# Antibody design against Streptomyces glycohydrolase toxin TNT-related protein

Target sequence: MRLWRRRKRQERPAGGAEVWDRFGSPLGRFAHPKGTPFAQRSLPPTHLKCGYHVYSWIRPWSPEDVERYGVIQSGKVAPWFGQPGGGTQFMLPEGISVQWLIDRGYIREEPVR

Starting Fv, numbered sequentially along each chain: VH: QITLKESGPTLVKPTQTLTLTCTFSGFSLSDDGSSVSWIRQPPGKALEWLASISWNDKKRNNPSLKSRLTVTKDTSKNQVVLTMTNMDPVDTATYYCARLIPHPPIDSWAFVWGQGTLVTVSS VL: DIQMTQSPSSLSTSVGDRVTITCRASQGISKFLAWYQQKPGKAPKLLIYAADYLESGVASRFSGSGSGTDFTFTISSLQPEDVATYFCQQLYDLPYTFGQGTKLEIK

In silico complex, binder last:
């Protein structure tokens, strides 16, 4: 397991209040619940410099979206880069990135502060 | 090291069904986020993505070919199988299987390719 | 479907020259673009992913740039082993699509 060990459950029926954050560009497929401690993400320490982004869900990932595009999964991050891991990580379906979600109005980037 | 190898017939008659097998090593379709795609390249033409199957059995296909394509997997054998019905001479191409993988430094993705197999469709 | 258009379709130049190949997407794809090298009879080999990241083990003379709709692939100093066809590919939305390729030759 390079990034995490096992899918824990599928995500999610409703939007509105769920907030994700990410250290990294919107080109990726992974995010965390906002506020996940950095050490629990198992990212290289250099990612602290790669920009920090916060995203709010505004359009829910509906059952129809699951059928059409696939399941958004969650799991516990494996240890990596000298970090303990163990934080919850979300993984987007094949063909779906954070930017794809932004462009189609599922999530909105929020101000950091 | 990740490797993928395509196997199956190299000559198929028009209207017949093509069955290709991708056998791979260095990863498993039981791994989180793993998927295998089929991609073809007609002689002298651009590559065309055909279909994929993910570790959780989610199947995707190119809408232009959707009724002709079936993709299945056997995780215990590290195999993915493409079935394509009603073959025509225009389907002559090199067929590749490829793994779509996350790229660790930025958690993006790209394809790692098999060697390809030429399938000729003629009488 | 997102169409990928490459330019030029072929290019003949000398060892040591700078080579530039462009790729244009029919709609914005952010940085979800890869560049591949394909030699005759061989599978495509990944060179650049996410528009500008060099794949491990790939020579530093290869580079990429761009975002949105316009992308550039560069070989800073052409070597004899770089004779090949080069393709871009978008990985933004299904179905994944490829440029038609640029055939690179040495004079």
């Amino acid at each position: 397991m390079r990034l995490w060990r096992r899918r824990k459950r599928q995500e999610r029926p409703a939007g509105g209040a769920e907030v994700w954050d990410r250290f990294g560009s919107p080109l990726g497929r992974f995010a965390h619940p906002k506020g996940t401690p950095f050490a629990q993400r198992s990212l290289p320490p250099t990612h602290l410099k790669c920009g920090y982004h916060v995203y709010s869900w505004i359009r829910p990932w509906s059952p129809e979206d699951v059928e059409r595009y696939g399941v958004i999964q969650s799991g516990k991050v494996a240890p990596w880069f000298g970090q303990p891991g163990g934080g919850t990580q979300f993984m987007l379906p094949e063909g779906i990135s954070v930017q794809w979600l932004i462009d189609r109005g599922y999530i909105r980037e929020e101000p950091v502060r | 090291q990740i490797t993928l190898k395509e196997s199956g017939p190299t000559l198929v008659k028009p209207t017949q069904t093509l069955t290709l097998t991708c056998t791979f090593s260095g990863f498993s379709l039981s791994d989180d986020g793993s998927s295998v795609s089929w991609i073809r390249q007609p002689p002298g033409k651009a590559l065309e993505w055909l279909a994929s199957i993910s570790w959780n059995d989610k199947k995707r296909n190119n809408p232009s070919l959707k009724s002709r394509l079936t993709v299945t997997k056997d995780t215990s054998k590290n195999q993915v199988v493409l079935t394509m019905t009603n073959m025509d001479p225009v389907d002559t191409a090199t067929y590749y299987c490829a793994r779509l993988i996350p790229h660790p430094p930025i958690d993006s993705w790209a394809f790692v390719w098999g060697q390809g197999t030429l399938v000729t469709v003629s009488s | 479907d997102i169409q990928m258009t490459q330019s030029p379709s072929s290019l003949s130049t000398s060892v040591g020259d700078r080579v530039t190949i462009t790729c244009r997407a029919s709609q914005g794809i952010s940085k979800f673009l890869a560049w591949y090298q394909q030699k005759p009879g061989k599978a495509p080999k990944l060179l650049i992913y996410a528009a500008d990241y060099l794949e491990s083990g790939v020579a530093s003379r290869f580079s990429g740039s761009g975002s949105g709709t316009d992308f550039t692939f560069t070989i800073s100093s052409l070597q004899p082993e770089d004779v090949a066809t080069y393709f871009c590919q978008q990985l933004y939305d299904l179905p994944y699509t490829f440029g038609q390729g640029t055939k690179l030759e040495i004079k």

All structures and binding effects were computed rather than measured, and may be mistaken.

## CDR-H2 and the surrounding loops

The first design combined VH Ser54 to Thr, VH Arg60 to Lys and VL Tyr96 to His, and came out behind the starting Fv in the prediction. In CDR-H2, Ser54 had hydrogen-bonded to target Glu94, while Arg60 had formed a salt bridge with it and bonded to the target Tyr69 backbone. The variant could not be placed reliably, so disturbed bonding around Glu94 was only a possible cause.

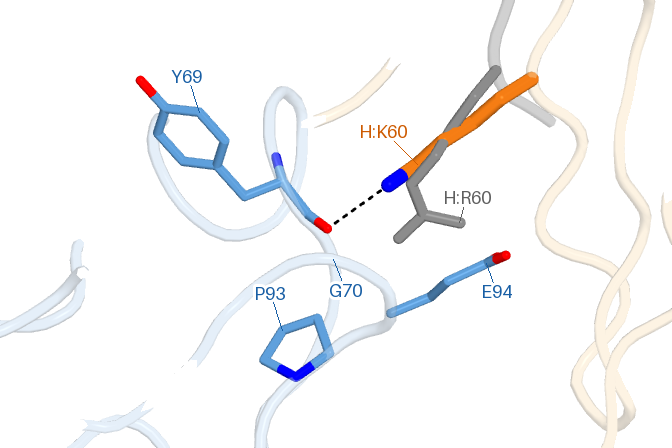
VH Arg60 to Lys near target Tyr69 and Glu94, with the old side chain gray, the new one orange and target residues blue. Throughout, dashed lines are the polar contacts of just the one model drawn; a bond that most other predictions lack is treated as absent in the text.

VH Asp32 to Trp with VL Ser30 to Leu gave a large predicted loss. Asp32 in CDR-H1 had rested against target Trp4, and Ser30 in CDR-L1 had grazed target Leu27 and Gln99. Both substitutions added hydrophobic bulk, but no dependable structure showed whether either caused crowding.

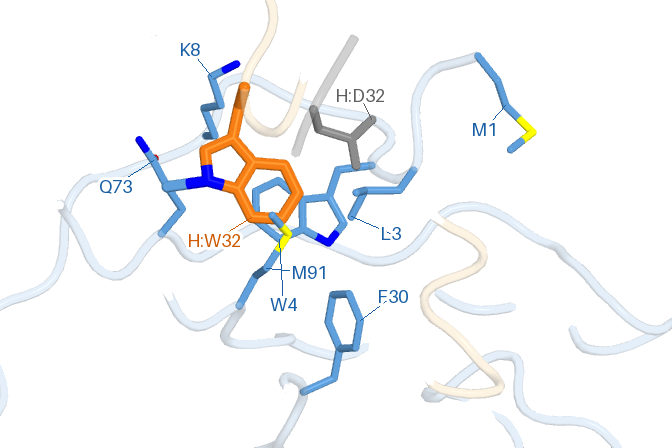
VH Asp32 to Trp near target Trp4, Lys8 and Met91.

On its own, VH Ser52 to Thr was predicted to diminish binding, leaving the starting Fv as the running best. This CDR-H2 serine had hydrogen-bonded to target Glu94. Threonine retains a hydroxyl, so its extra methyl may have crowded the site or misdirected the bond, although the new geometry was uncertain.

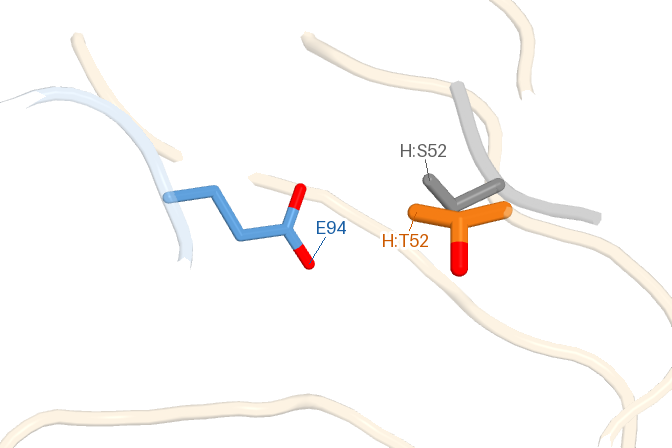
VH Ser52 to Thr beside target Glu94.

VH Arg60 to Asn came out far ahead in the prediction and became the running best. The shorter, neutral side chain gave up the salt bridge to target Glu94 and the bond to target Tyr69. VH Asp32 also lost contact with target Trp4, and VH Lys58 with the target Glu67 backbone. In exchange, VL Tyr96 hydrogen-bonded to Glu94 and VL Leu94 settled against target Gly95. Removing the long arginine may have let CDR-L3 seat more closely.

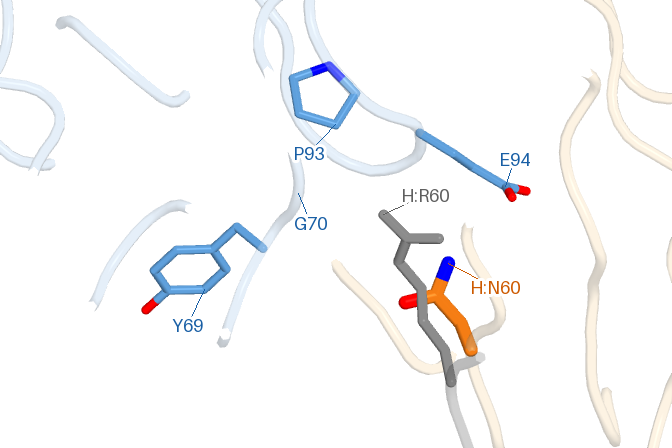
VH Arg60 to Asn near target Tyr69 and Glu94.

## CDR-L3, CDR-H3 and their neighbours

With VH Asn60 carried forward, VL Tyr92 to Phe was far inferior by the score. The CDR-L3 tyrosine had lain against target Trp100 and hydrogen-bonded to Asp103 and Arg104 on the same target helix. No reliable complex emerged, but since only the hydroxyl was removed, those polar contacts probably mattered.

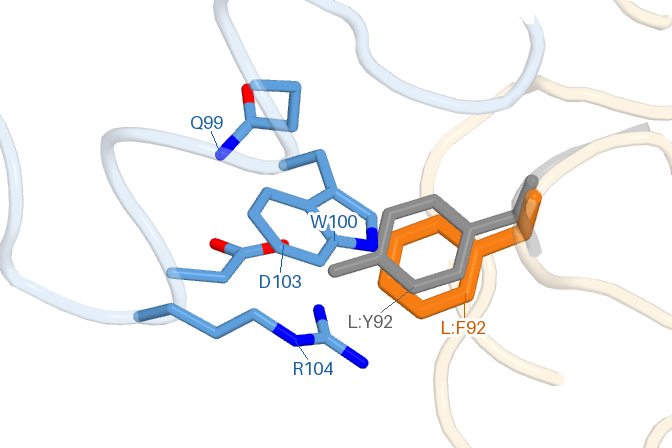
VL Tyr92 to Phe, overlaid on the earlier pose, with target Trp100, Asp103 and Arg104.

In CDR-H3, VH Pro102 to Glu and VH Pro105 to Gly left the prediction about level and were not kept. Glu102 preserved the packing against target Phe30. Gly105 lost the proline's contacts with target Pro44 and Phe81 but retained the backbone hydrogen bond to target His47, which needs no side chain. Elsewhere, VH Asp107 gained packing against target Arg22 and VL Tyr96 lost its bond to target Glu94, so the changes may have cancelled.

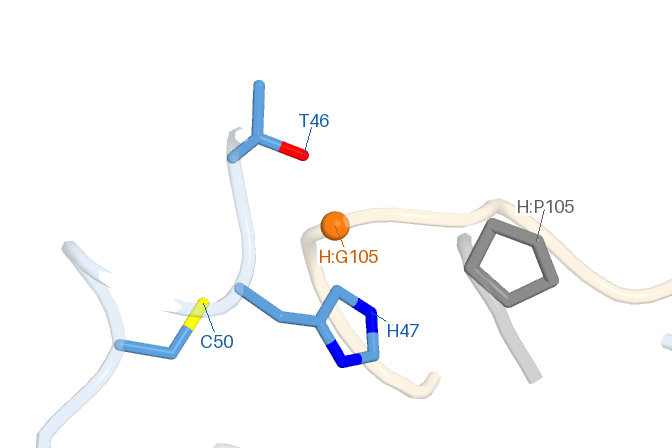
VH Pro105 to Gly near target Thr46, His47 and Cys50, with the old binder overlaid on the new pose.

A large predicted loss followed VH Ser54 to Lys, VH Leu100 to His and VH Pro105 to Asp. Leu100 had packed against target Glu94, which Ser54 only brushed, and Pro105 had met target Pro44 and Phe81. Polar replacements may have suited these packing sites poorly, but the design had no trustworthy placement to confirm it.

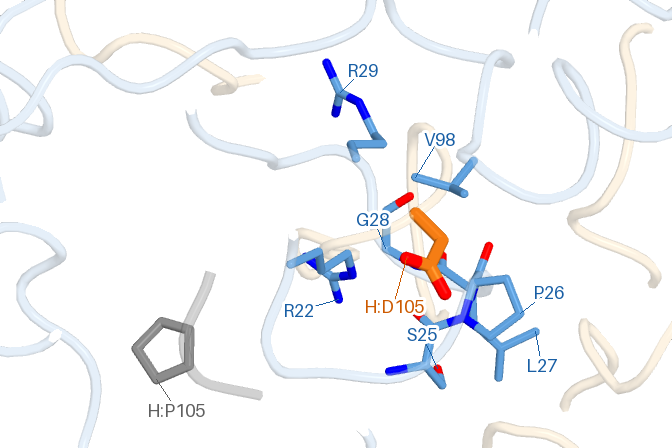
VH Pro105 to Asp, overlaid on the earlier pose, with target Arg22, Leu27 and Arg29.

The design with VH Asp32 to Val, VH Ser35 to Lys and VH Trp109 to Leu fell far behind in the prediction. Asp32 had been peripheral, but Ser35 in CDR-H1 had hydrogen-bonded to target Glu94, and Trp109 in CDR-H3 had leaned on target Arg29. Lysine may have been too long despite its complementary charge, or leucine too small to replace the indole. The uncertain structure left both possibilities open.

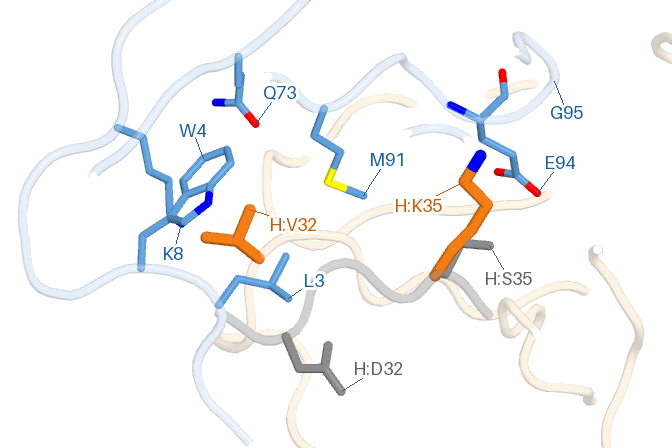
VH Asp32 to Val and VH Ser35 to Lys, overlaid on the earlier pose, with target Trp4, Lys8 and Glu94.

VH Ser37 to Gly, VH Ile101 to Leu and VH Asp107 to Pro were together predicted to diminish binding sharply. Ser37 and Ile101 had scarcely reached the target, whereas Asp107 had formed a salt bridge with target Arg22. Proline removes that charge and restricts the backbone, making it a plausible but unproven culprit in a poorly defined complex.

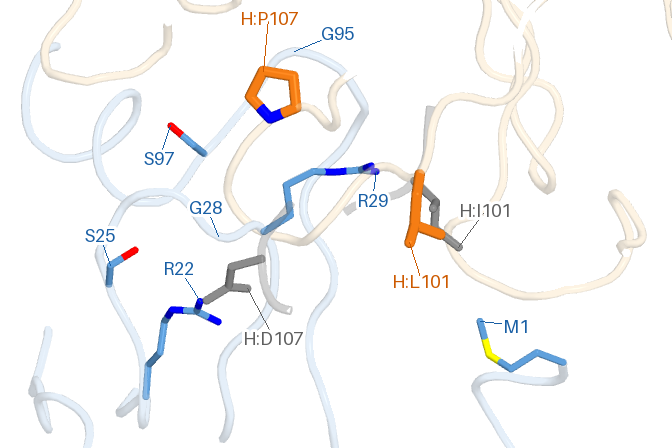
VH Asp107 to Pro and VH Ile101 to Leu, overlaid on the earlier pose, with target Met1, Arg22 and Arg29.

VH Asp31 to Met made essentially no difference by the score and was not retained. The CDR-H1 aspartate had contacted target Arg2 and shared a backbone hydrogen bond with target Leu3. Methionine lay against target Met1 instead, apparently an even trade along the target's N-terminus.

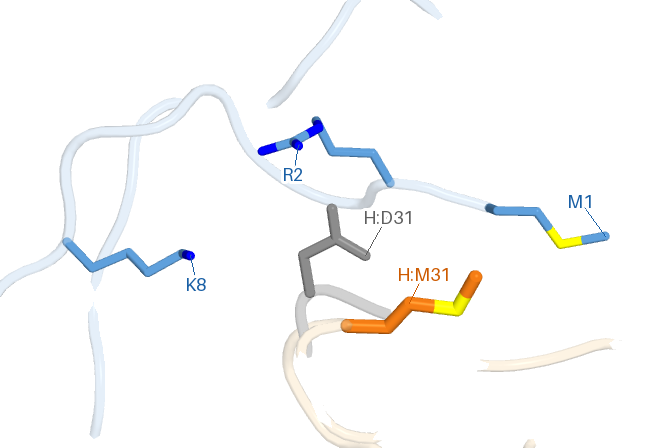
VH Asp31 to Met near target Met1, Arg2 and Lys8.

Pairing VL Phe32 to Glu with VL Tyr96 to Thr produced a large predicted loss. Phe32 in CDR-L1 had covered target Leu27, Ser97 and Gln99, and Tyr96 had bonded to target Glu94. The new contacts could not be established, but a charge beside leucine could be costly, and threonine was probably too short to reach the glutamate.

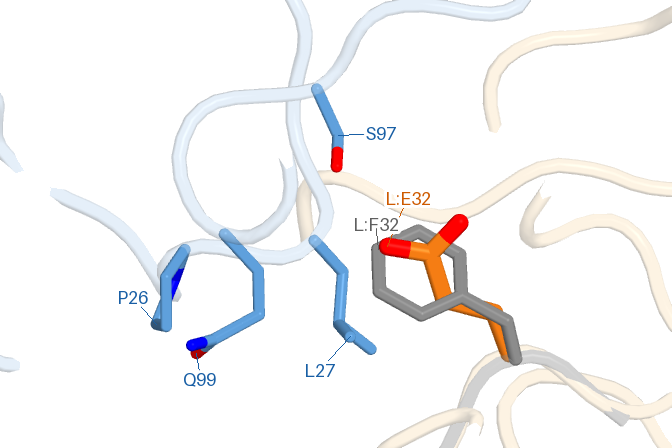
VL Phe32 to Glu, overlaid on the earlier pose, with target Leu27, Ser97 and Gln99.

VH Ser52 to Tyr, VH Pro104 to Ile and VL Asp93 to Trp proved far inferior by the score. Ser52 had bonded to target Glu94, and Pro104 had touched target Leu3. Asp93 had made a hydrogen bond to target Trp100 and a salt bridge to target Arg104. Large aromatics plausibly disrupted the compact polar sites, though no convincing pose was obtained.

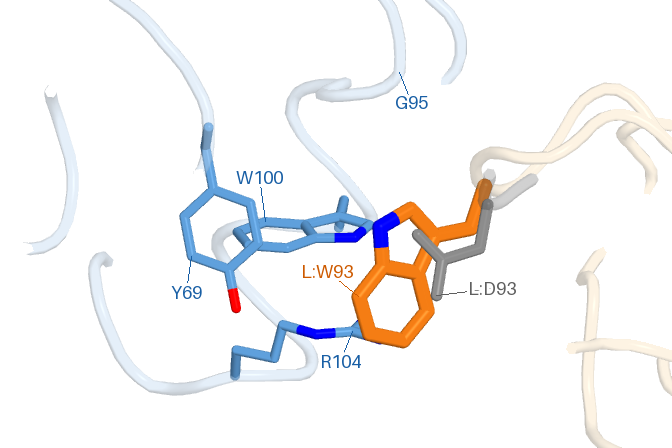
VL Asp93 to Trp, overlaid on the earlier pose, with target Tyr69, Trp100 and Arg104.

Combining VH Ser37 to Thr, VL Tyr92 to Trp and VL Leu94 to Val came out far behind in the prediction, so VH Asn60 remained the only retained substitution. Ser37 had been marginal to the interface. Tryptophan lacks the hydroxyl suited to target Asp103 and Arg104, and valine has less reach toward target Gly95. Either could have contributed, but the modelled arrangement was unreliable.

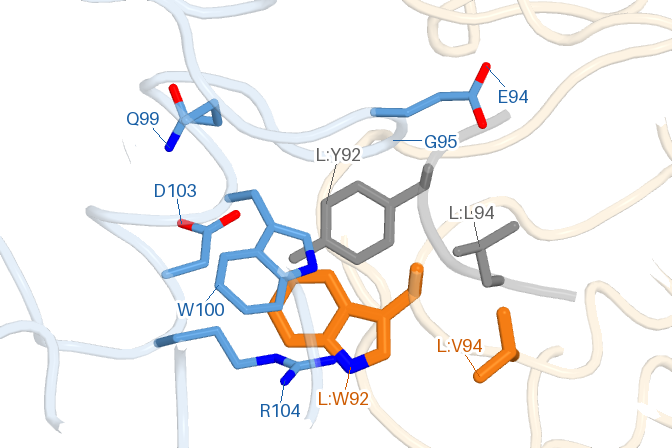
VL Tyr92 to Trp and VL Leu94 to Val near target Gly95, Trp100, Asp103 and Arg104.

## CDR-H1 and CDR-L1

VH Asp32 to Ile with VL Phe32 to Leu was predicted to boost binding, and both entered the running best. Where the aspartate had only skimmed target Met1 and Leu3, isoleucine packed against target Trp4 and Lys8, whose ring and aliphatic stem suit a nonpolar partner. VL Leu32 kept target Leu27 while giving up target Ser97 and Gln99. VH Lys58 also gained a bond to the target Arg68 backbone, and VH Trp109 met target Phe30.

Better hydrophobic matching was a reasonable explanation, but neither substitution was tested alone. Trp and Val at VH position 32 had appeared in losing combinations, so shape or the accompanying substitutions presumably mattered too.

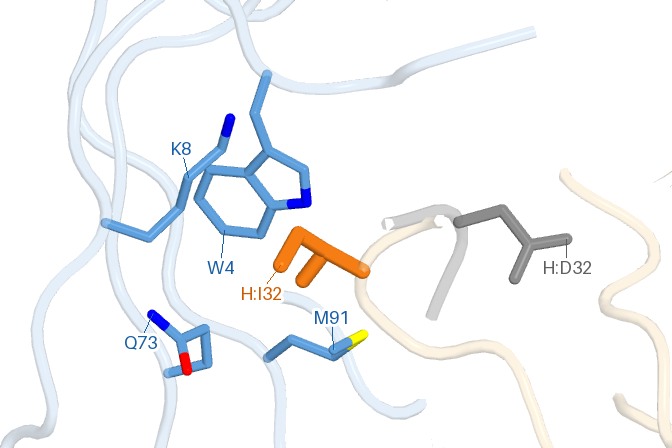
VH Asp32 to Ile near target Trp4, Lys8 and Met91, with the old binder overlaid on the new pose.

## CDR-H2 and the target helix around Arg68

VH Ser54 to Glu, VH Trp55 to Phe and VH Lys58 to Arg roughly tied with the running best in the prediction and were not adopted. Phe55 preserved packing against target Gln73 and Met91. Arg58 extended the backbone bonding from target Arg68 to Val66 and Glu67, and VH Asn60 gained a bond to target Glu94. Glu54 bonded to the backbone of Glu94 but brought like charges together, perhaps offsetting these additions.

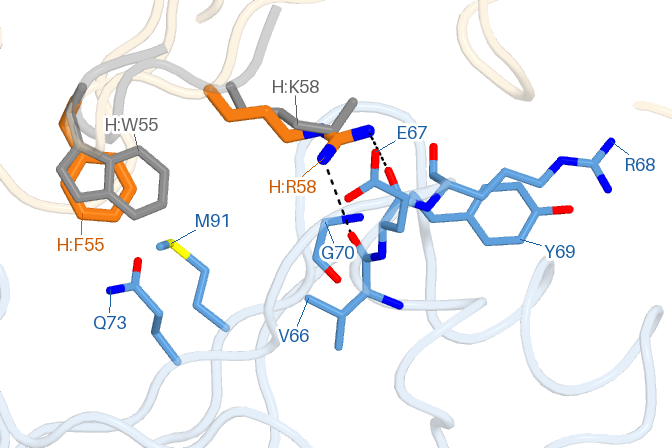
VH Lys58 to Arg and VH Trp55 to Phe near target Val66, Glu67, Arg68, Gln73 and Met91.

VH Lys58 to Leu with VL Tyr96 to Leu brought a large predicted loss. Lys58 had bonded to the target Arg68 backbone and lain along target Tyr69 and Gly70, while Tyr96 had rested against target Glu94. A leucine side chain cannot donate hydrogen bonds to carbonyls at a helix end, but without a credible structure this could not be separated from losing the tyrosine.

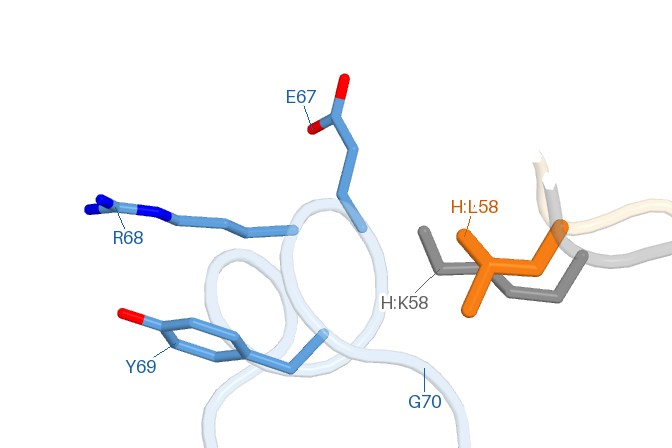
VH Lys58 to Leu near target Arg68, Tyr69 and Gly70.

## CDR-H3 and the target's N-terminus

VH Asp31 to Thr, VH Pro102 to Thr and VH Pro105 to Gln were together superior by the score and were carried forward. Position 31 had no stable contact before or after. Thr102 made a backbone-to-backbone hydrogen bond with target Met1, where the proline in the running best had lacked a steady partner. Gln105 kept the backbone bond to target His47 and added packing against target Pro44.

Elsewhere, VH Ser35 bonded to target Glu94, VH Pro104 met target Trp80 and VH Asp107 gained a salt bridge to target Arg2, while VH Trp109 lost target Phe30. Replacing prolines frees backbone NH groups and may have let the loop resettle. The earlier Glu and Gly pair had brought no gain, however, so proline removal alone was an incomplete explanation.

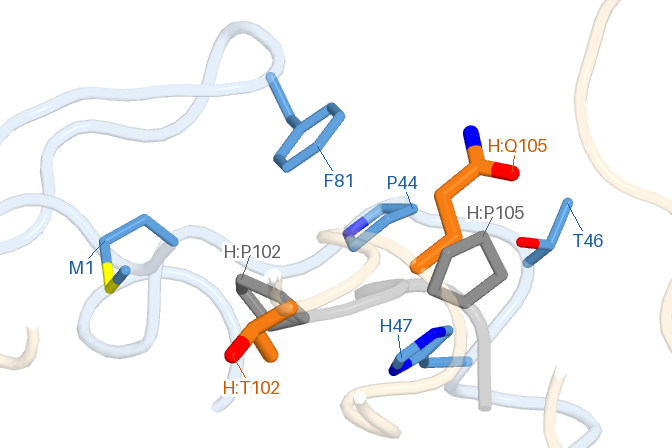
VH Pro105 to Gln and VH Pro102 to Thr near target Met1, Pro44 and His47.

## The whole interface

The best design overall carried VH Thr31, Ile32, Asn60, Thr102 and Gln105 with VL Leu32. It came out far ahead of the starting Fv in the prediction, with a confidently modelled interface.

Final sequence: VH: QITLKESGPTLVKPTQTLTLTCTFSGFSLSTIGSSVSWIRQPPGKALEWLASISWNDKKNNNPSLKSRLTVTKDTSKNQVVLTMTNMDPVDTATYYCARLITHPQIDSWAFVWGQGTLVTVSS VL: DIQMTQSPSSLSTSVGDRVTITCRASQGISKLLAWYQQKPGKAPKLLIYAADYLESGVASRFSGSGSGTDFTFTISSLQPEDVATYFCQQLYDLPYTFGQGTKLEIK

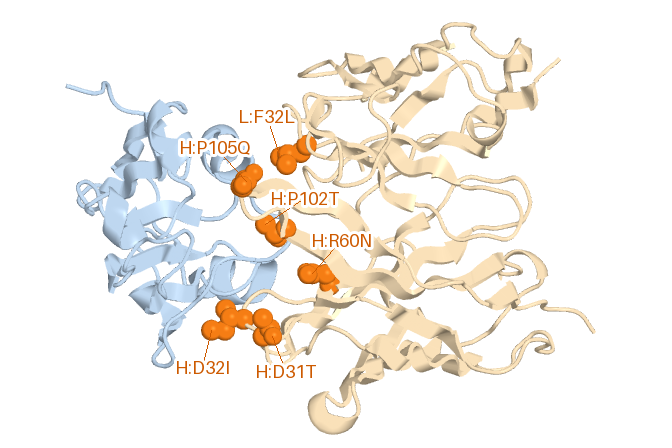
The final complex, with the target pale blue, the binder pale orange and side chains that differ from the start as orange spheres.

Around target Glu94, the predictions favored small hydrogen-bonding side chains, VH Ser35, Ser52 and Ser54, with packing from VH Leu100. The clearest single gain was Asn in place of Arg at VH position 60, despite the lost salt bridge. At the target helix bearing Trp100, Asp103 and Arg104, they favored the hydroxyl-bearing ring of VL Tyr92 and the carboxylate of VL Asp93.

In CDR-H3, the preferred design offered acidic VH Asp107 to target Arg2 and Arg22, aromatic VH Trp109 to target Arg29, and backbone bonds from VH Thr102 and Gln105. Aliphatic VH Ile32 and VL Leu32 met target Trp4 and Leu27, respectively. An aromatic at VH position 55 suited target Gln73 and Met91, as a long basic residue at VH position 58 suited the target Arg68 backbone.

The predictions argued most directly against enlarging VH Ser52 or removing the VL Tyr92 hydroxyl. On the weaker evidence of combined substitutions, they also discouraged replacing VH Asp107, VH Trp109, VL Asp93 or VL Tyr96, placing a negative charge beside target Leu27, or adding lysines around target Glu94 merely to match its charge.